User: The target is a bacterial DUF5666 domain-containing protein: MTKAACAAILLGLSAPAYVHHSGAGFDRSKTIELVGTVREFNWTNPHASFKVDVVDADGKVDTWAIEMNSPNNLVRQGWKRTTIKPGDKVKVVVNPLRDGRPGGWYVSITLPDGTSLTGEPPR

The starting nanobody, numbered sequentially along its chain, is: QVQLQESGGGLVEAGGSLRLSCLGSGLISSFDVVGWFRQAPGKEREFVASIIILFGDTNYADSVKGRFTISRDNAKNTVYLQMSSLKPEDTAVYYCAGASVGRPKVWGQGTQVTVSS

Modelled complex:
């Protein structure tokens, strides 16, 4: 069993306006779990997105940029533009960026009230 | 703001167990993460374990994996560190700390753990 080395690489990159539009930038073979606080939620076309601030026990904060499907697809998955807001504590599962920057493609989310939403529709 | 107070330290023989407690003066759920750190004489303070208060996810330093368990009891407003299979190198002052996005880290006063051979 090969454990992927999760090097905490601080690339100094902000979550840019240039969100990756193709799946080639995300590693679909890996999932990672992020627990943090929603910084912003953008309910826009062609892709919704949000940012999550992840704090460790040392108090260091890394901001993760999470890309999602379009609002129309997300509505069919149970999302509304009000599902999350800045300040919400969430657990989100993503397919991470291949280059190690703090970003990923939305897979699922758990809200504080125990509600879970999944980004992949049933087969 | 919420203050933290450790308890449960003491003298124990190698191979023994101790349970440390970290009690909040206010709601410990106001922190995003609570962690345990330790500092041996002449050394830098080092990370031991952490827990995400809302969701319960844990993280451990390699040196304590399999021997220490961090947990929380929100009803008692307390985070615990269960230490087992203690070694003399675990001797240190143990501190709990709470961290939140956008607020300064909060430290407890520390509790001494001494492991005799």
């Amino acid at each position: 069993m090969t454990k992927a080395a999760c090097a905490a690489i601080l690339l100094g990159l902000s979550a840019p306006a240039y969100v990756h539009h193709s799946g080639a930038g995300f590693d679909r073979s890996k999932t990672i779990e992020l627990v943090g606080t929603v910084r912003e939620f953008n309910w826009t076309n062609p892709h919704a997105s949000f940012k999550v601030d992840v704090v460790d026990a040392d108090g260091k904060v890394d901001t993760w940029a999470i890309e999602m499907n379009s609002p129309n697809n997300l509505v069919r998955q149970g999302w509304k533009r009000t599902t999350i807001k800045p300040g919400d504590k969430v657990k989100v599962v993503v397919n991470p960026l291949r280059d190690g920057r703090p970003g990923g493609w939305y897979v699922s989310i758990t809200l504080p009230d125990g509600t879970s939403l999944t980004g992949e529709p049933p087969r | 703001q919420v203050q933290l107070q450790e308890s449960g330290g003491g003298l124990v023989e190698a191979g023994g167990s101790l349970r440390l407690s970290c009690l909040g003066s206010g709601l410990i759920s106001s922190f995003d993460v609570v962690g345990w750190f330790r500092q041996a004489p002449g050394k830098e303070r080092e990370f031991v374990a952490s827990i995400i208060i809302l969701f319960g996810d844990t993280n451990y330093a390699d040196s304590v994996k399999g021997r220490f368990t961090i947990s929380r009891d929100n009803a008692k407003n307390t985070v615990y560190l269960q230490m087992s299979s203690l070694k003399p190198e675990d001797t240190a002052v143990y501190y709990c700390a709470g961290a939140s996005v956008g607020r300064p880290k909060v430290w407890g006063q520390g509790t001494q753990v001494t492991v005799s051979s």

Model: All structures and outcomes here are computed by a structural model, so the effects are plausible but have not been measured.

User: What happens if the binder takes L to I at position 54, F to T at 55, D to E at 57 and V to Y at 101?

Model: Predicted affinity decreases sharply. In the starting CDR2, L54 touches target K89 and P112, F55 covers target V35, K89, V90, K91 and L111, and D57 forms a salt bridge with target K91. In CDR3, V101 meets target D53 and V55. The variant has no reliable pose. Losing the broad aromatic contact may matter, but the swaps cannot be separated.

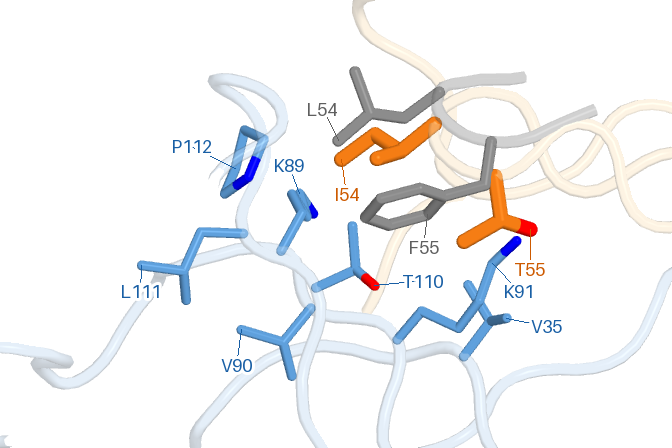
F to T at 55 and L to I at 54 on the earlier pose near target V35, K89 and P112, with old side chains gray, new ones orange and target residues blue. Throughout, dashed lines are the polar contacts of just the one model drawn; the discussion ignores those that don't recur across predictions.

User: And L to V at position 54 alone?

Model: This variant is more likely to bind, by the model, and becomes the working design. Valine keeps leucine's contacts with target K89 and P112. The shorter side chain may fit more easily, though the contacts show no clear reason.

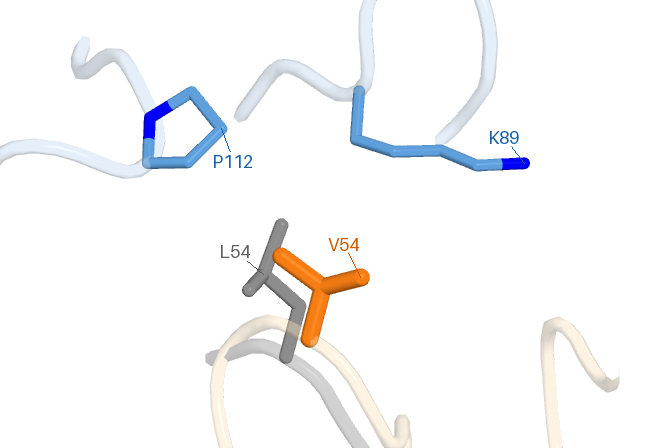
L to V at 54, beside target K89 and P112.

User: What about D to L at position 32, I to A at 52, F to H at 55 and V to I at 101?

Model: The result is far inferior by the score, with no dependable pose. In CDR1, D32 touches target V55 and pairs with target K89, a salt bridge leucine cannot make. Binder I52 and F55 both cover target V35, so smaller or more polar replacements may weaken that hydrophobic patch. No single swap can be blamed.

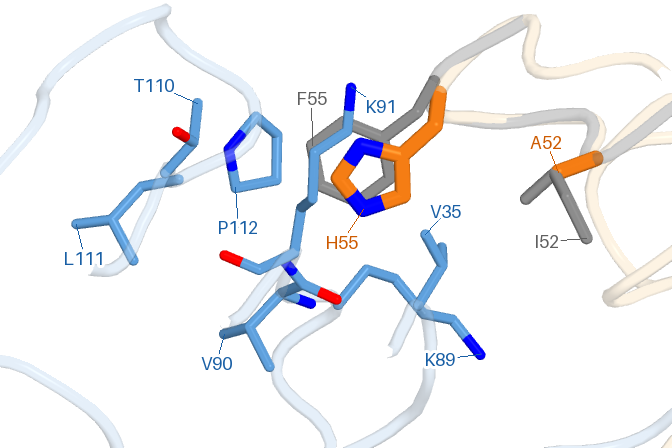
F to H at 55 and I to A at 52 on the earlier pose, near target V35, K89 and K91.

User: What does K to L at position 105 do?

Model: Predicted affinity increases, and L105 joins the working design. The CDR3 lysine has a salt bridge with target D58 and a hydrogen bond to the backbone of target A57. Leucine gives up both but still rests against D58, while binder V33 gains contact with target V55. Nonpolar packing seems to serve better here, perhaps because exposed salt bridges compete with water.

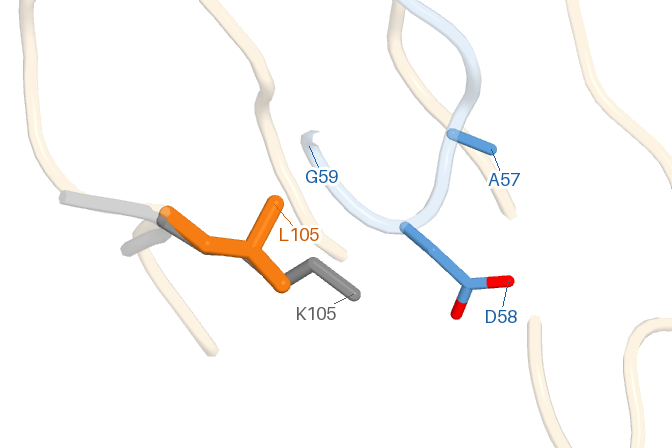
K to L at 105, beside target A57, D58 and G59.

User: How about D to T at position 32?

Model: The model makes this variant less likely to bind. The contacts with target V55 and K89 disappear, and T32 meets target W105 in a different pose. The salt bridge to K89 may help hold this design in place.

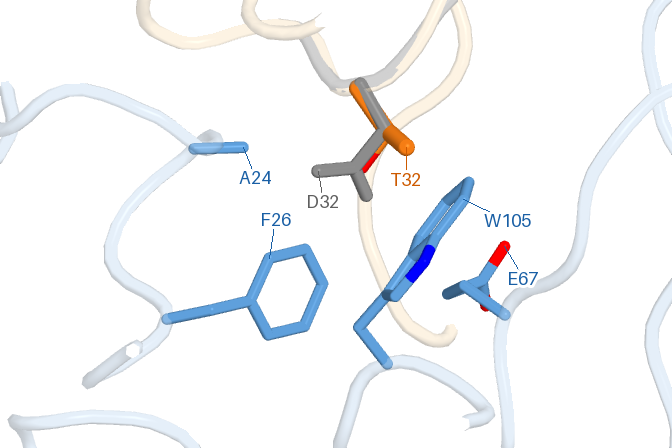
D to T at 32 near target F26 and W105, with the old binder laid onto the new pose.

User: Suppose we combine G to K at position 35, S to T at 50, V to Y at 101 and L to I at 105?

Model: Predicted affinity falls steeply, and no convincing pose emerges. Binder G35 and S50 only graze target A57, while binder V101 and L105 sit against the target. A long lysine or bulky tyrosine could crowd these spots, but the cause is unresolved.

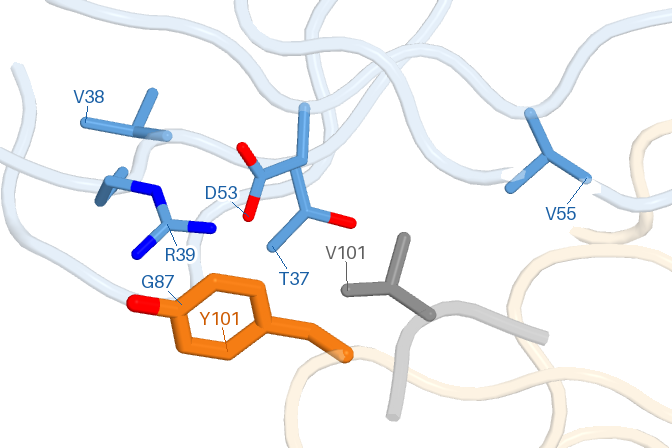
V to Y at 101, near target T37, D53 and V55.

User: And D to W at position 32, F to S at 55, A to Y at 99 and V to H at 101?

Model: By the score this is much inferior, and its placement is uncertain. It removes the salt bridge to target K89 and the phenyl ring over target V35. It also puts tyrosine where binder A99 just brushes target V55, D56, A57 and G59. Any of these could contribute.

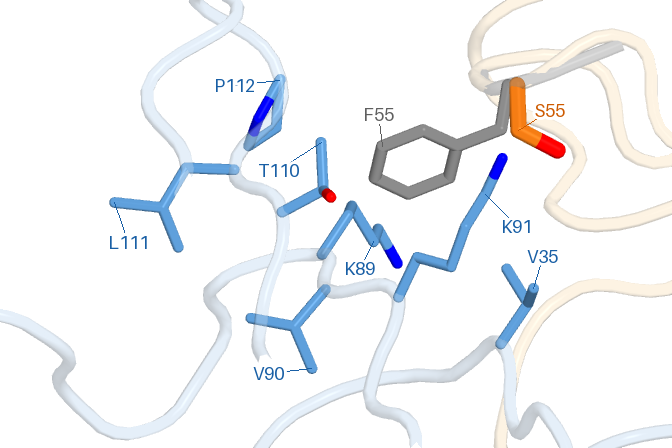
F to S at 55 on the earlier pose, near target V35, K89 and K91.

User: What about S to D at position 100?

Model: Binding becomes much less likely, by the model. The CDR3 serine has no lasting target contact, and aspartate only skims target V55. It may bear the cost of a charge without a partner, since binder D32 already pairs with target K89 in the working design.

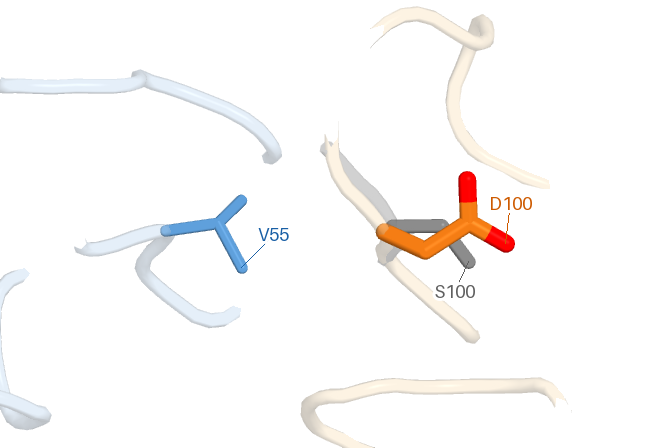
S to D at 100 near target V55, with the old binder laid onto the new pose.

User: What comes of D to S at position 32, V to L at 54, V to A at 101 and L to K at 105?

Model: A large decrease in predicted affinity, without a trustworthy pose. The variant undoes both adopted swaps, removes the acid facing target K89 and trims the side chain against target D53 and V55. These costs may add up.

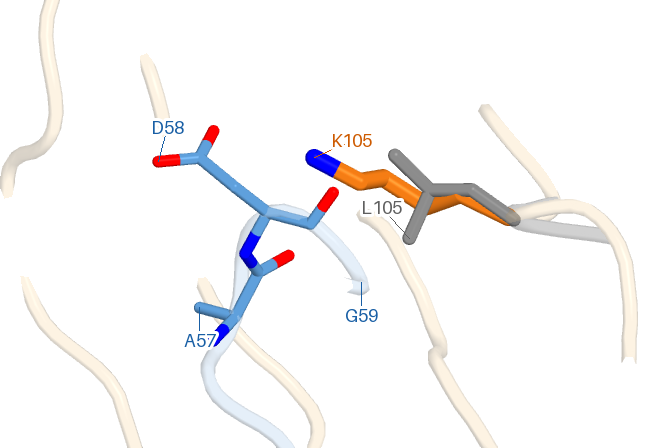
L to K at 105 on the earlier pose, beside target A57, D58 and G59.

User: And V to A at position 101 by itself?

Model: It is inferior by the score. Valine packs against target D53 and V55, whereas alanine barely reaches them or target V61. Binder V33 also loses target V55, suggesting looser packing in this setting.

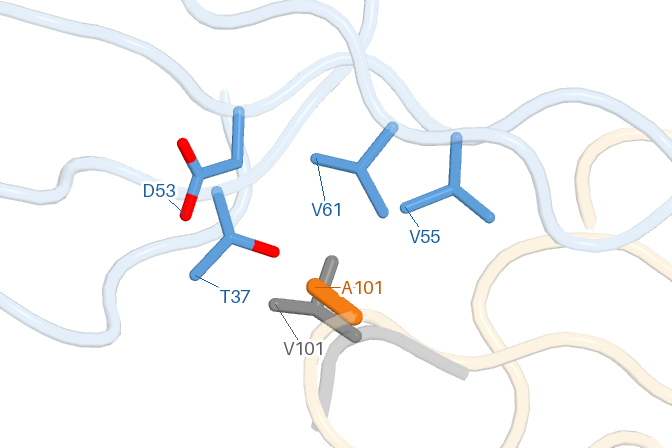
V to A at 101, near target D53, V55 and V61.

User: How does S to F at position 50 fare?

Model: Predicted affinity drops a long way. At this CDR2 position, phenylalanine presses on target A57, which serine only brushes, but binder V33 loses target V55. The ring may prop the surfaces apart.

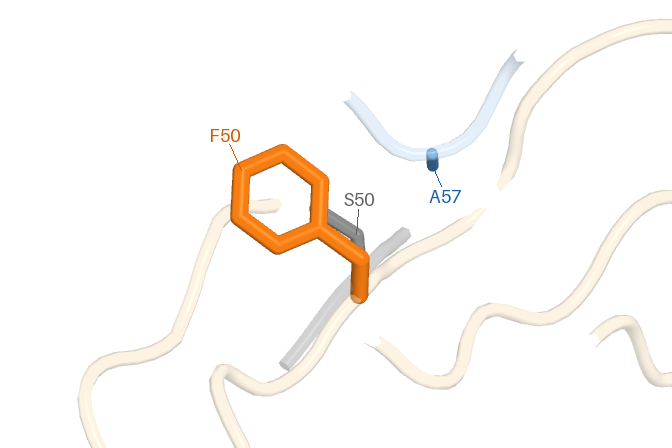
S to F at 50, beside target A57.

User: And S to W at position 50?

Model: The model finds it far less likely to bind. Tryptophan reaches target A7 and A57, but the pose shifts. Binder V33 loses target V55, and framework F37 and F47 lose target D58 and A57, respectively. The added bulk appears to displace existing packing.

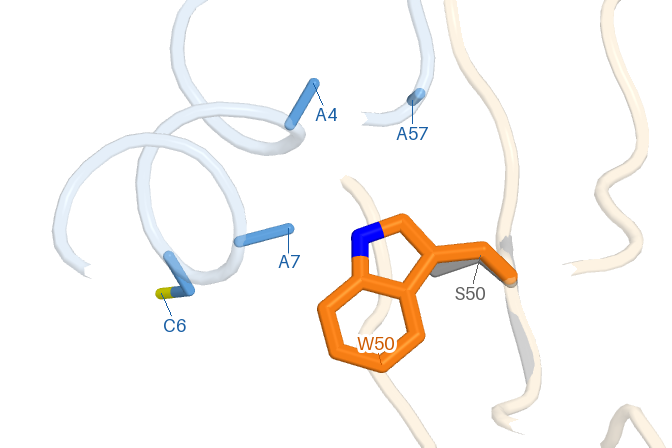
S to W at 50 near target A7 and A57, with the old binder laid onto the new pose.

User: What about L to E at position 105?

Model: This variant is greatly inferior by the score and finds no reliable pose. Leucine lies against target D58, so glutamate would probably bring like charges together, a problem neither leucine nor lysine has.

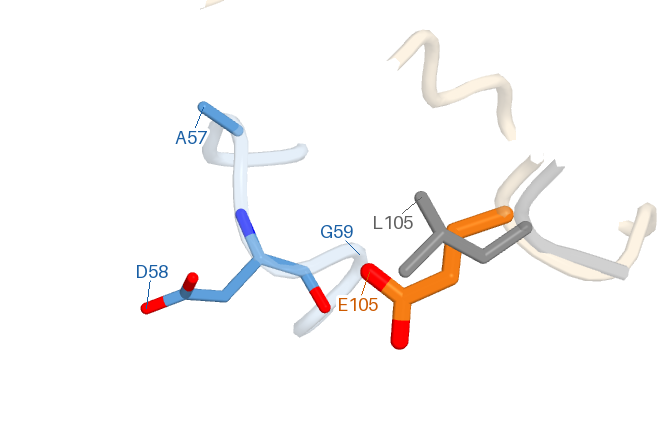
L to E at 105, near target A57, D58 and G59.

User: What if we pair S to T at position 30 and D to T at 32 with S to D at 100 and V to A at 101?

Model: Predicted affinity increases, and all four swaps enter the working design. Binder D100 now makes the salt bridge with target K89, T32 packs against target V55 and K89, and T30 grazes K89. Binder A101 settles on target D53 and V61, and L105 gains target G59, although binder V33 loses target V55.

The swaps at 32, 100 and 101 each score worse alone, so they seem to depend on their company. Plausibly the acid serving K89 moves from CDR1 to CDR3, avoiding both an unpaired lysine and competing aspartates. No swap earns the credit alone.

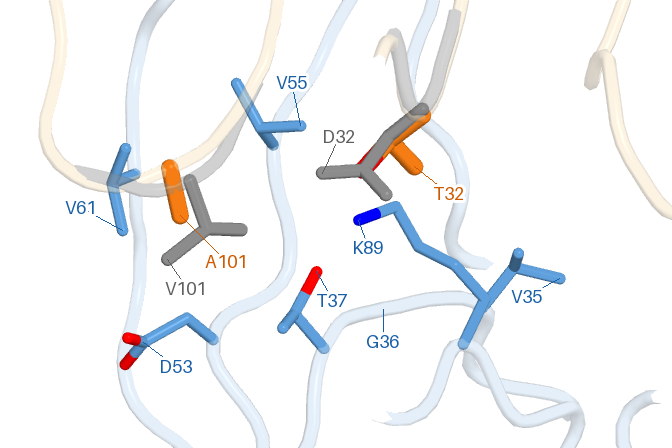
D to T at 32 and V to A at 101 near target D53, V55, V61 and K89, with the old binder laid onto the new pose.

User: Then what about D to I at position 100?

Model: The variant is much less likely to bind, by the model, and has no settled pose. Isoleucine cannot form the salt bridge to target K89, and binder T32 offers no substitute charge. That supports the need for an acidic partner.

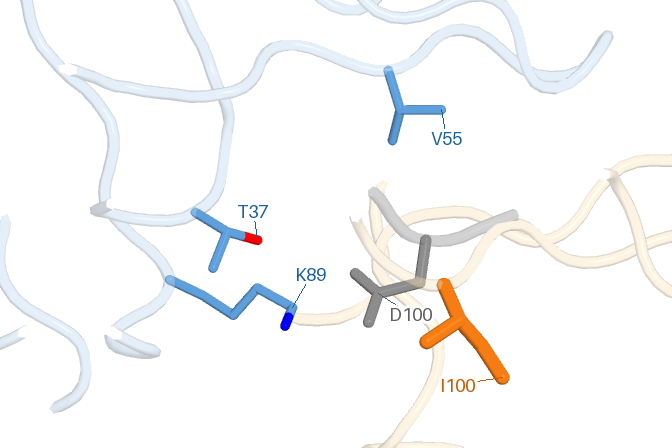
D to I at 100 on the earlier pose, near target T37, V55 and K89.

User: How about S to Q at position 50, F to I at 55, D to E at 57 and N to R at 59?

Model: Predicted affinity decreases greatly. Binder Q50 gains a hydrogen bond to the backbone of target A57, and T30 gains a backbone hydrogen bond to target K89. However, binder I55 keeps only target V35 from phenylalanine's broad patch, E57 loses the salt bridge to target K91, and R59 barely meets target D56. Binder T32 and V54 also stop packing on K89. The losses apparently outweigh the gains, though their shares are unknown.

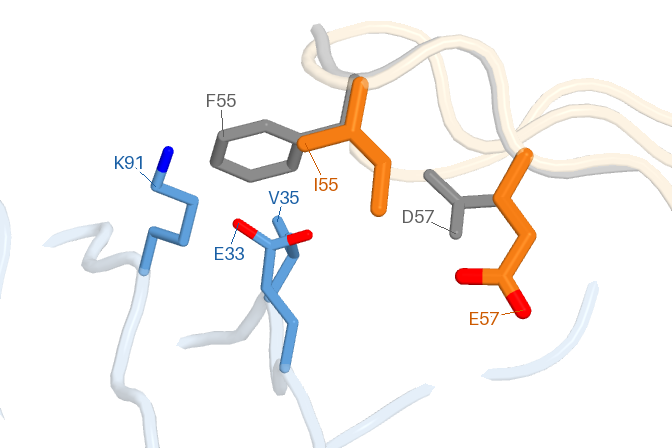
F to I at 55 and D to E at 57 near target E33, V35 and K91, with the old binder laid onto the new pose.

User: And S to L at position 50?

Model: By the score it is far inferior. Leucine hardly touches target A57, while binder V33, F37 and F47 lose target D56, D58 and A57, respectively. As with the aromatic swaps, extra size seems to disturb neighboring contacts.

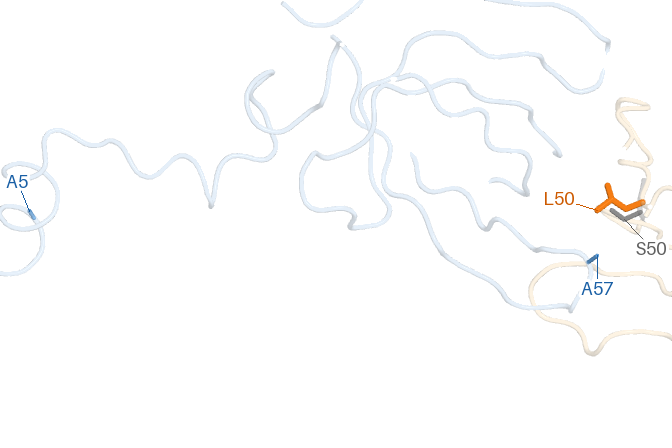
S to L at 50, near target A5 and A57.

User: What does T to V at position 30 do?

Model: Predicted affinity is essentially unchanged, so the working design keeps T30. Both similarly shaped residues only brush target K89, suggesting the hydroxyl matters little.

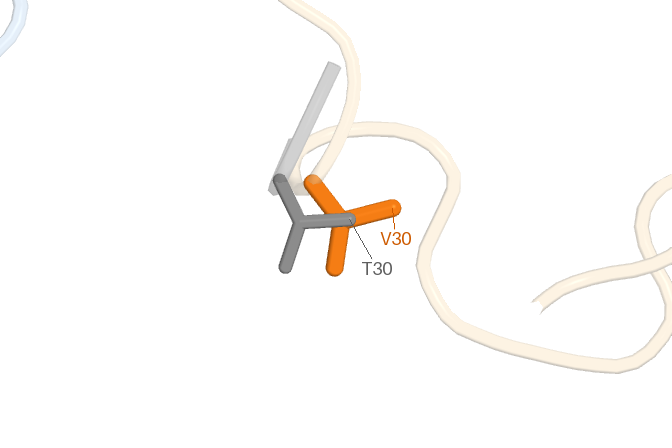
T to V at 30, with no target residue close enough to be drawn.

User: Which design is best overall, and what does this target want?

Model: The best carries T30, T32, V54, D100, A101 and L105. It is far superior to the start by the score, with a moderately confident predicted interface: QVQLQESGGGLVEAGGSLRLSCLGSGLISTFTVVGWFRQAPGKEREFVASIIIVFGDTNYADSVKGRFTISRDNAKNTVYLQMSSLKPEDTAVYYCAGADAGRPLVWGQGTQVTVSS

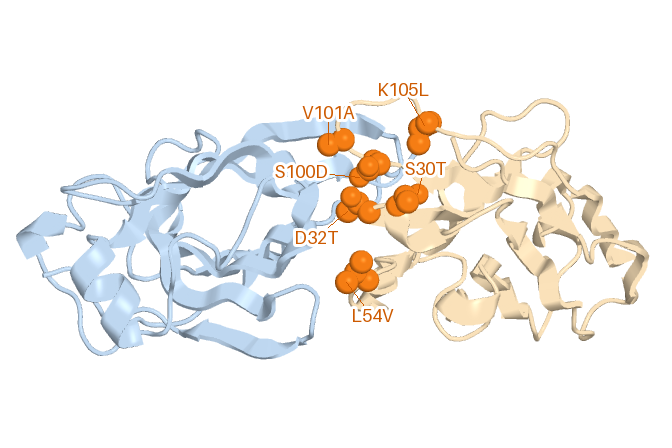
The final complex, with the target pale blue, the binder pale orange and side chains changed from the start as orange spheres.

The predictions favor an acidic partner for target K89, best supplied by binder D100 alongside T32 and A101. They favor compact V54 beside that lysine and nonpolar L105 against target D58 and G59. Binder V33, F37 and F47 provide hydrophobic packing around target A57.

The best design also keeps I52 and aromatic F55 over target V35, and D57 paired with target K91. These change only in groups, so their individual importance is less certain.

The predictions argue against bulk at binder position 50, an acid at 105, and aspartates at both 32 and 100 or at neither. Swaps at 32, 100 and 101 are best judged together.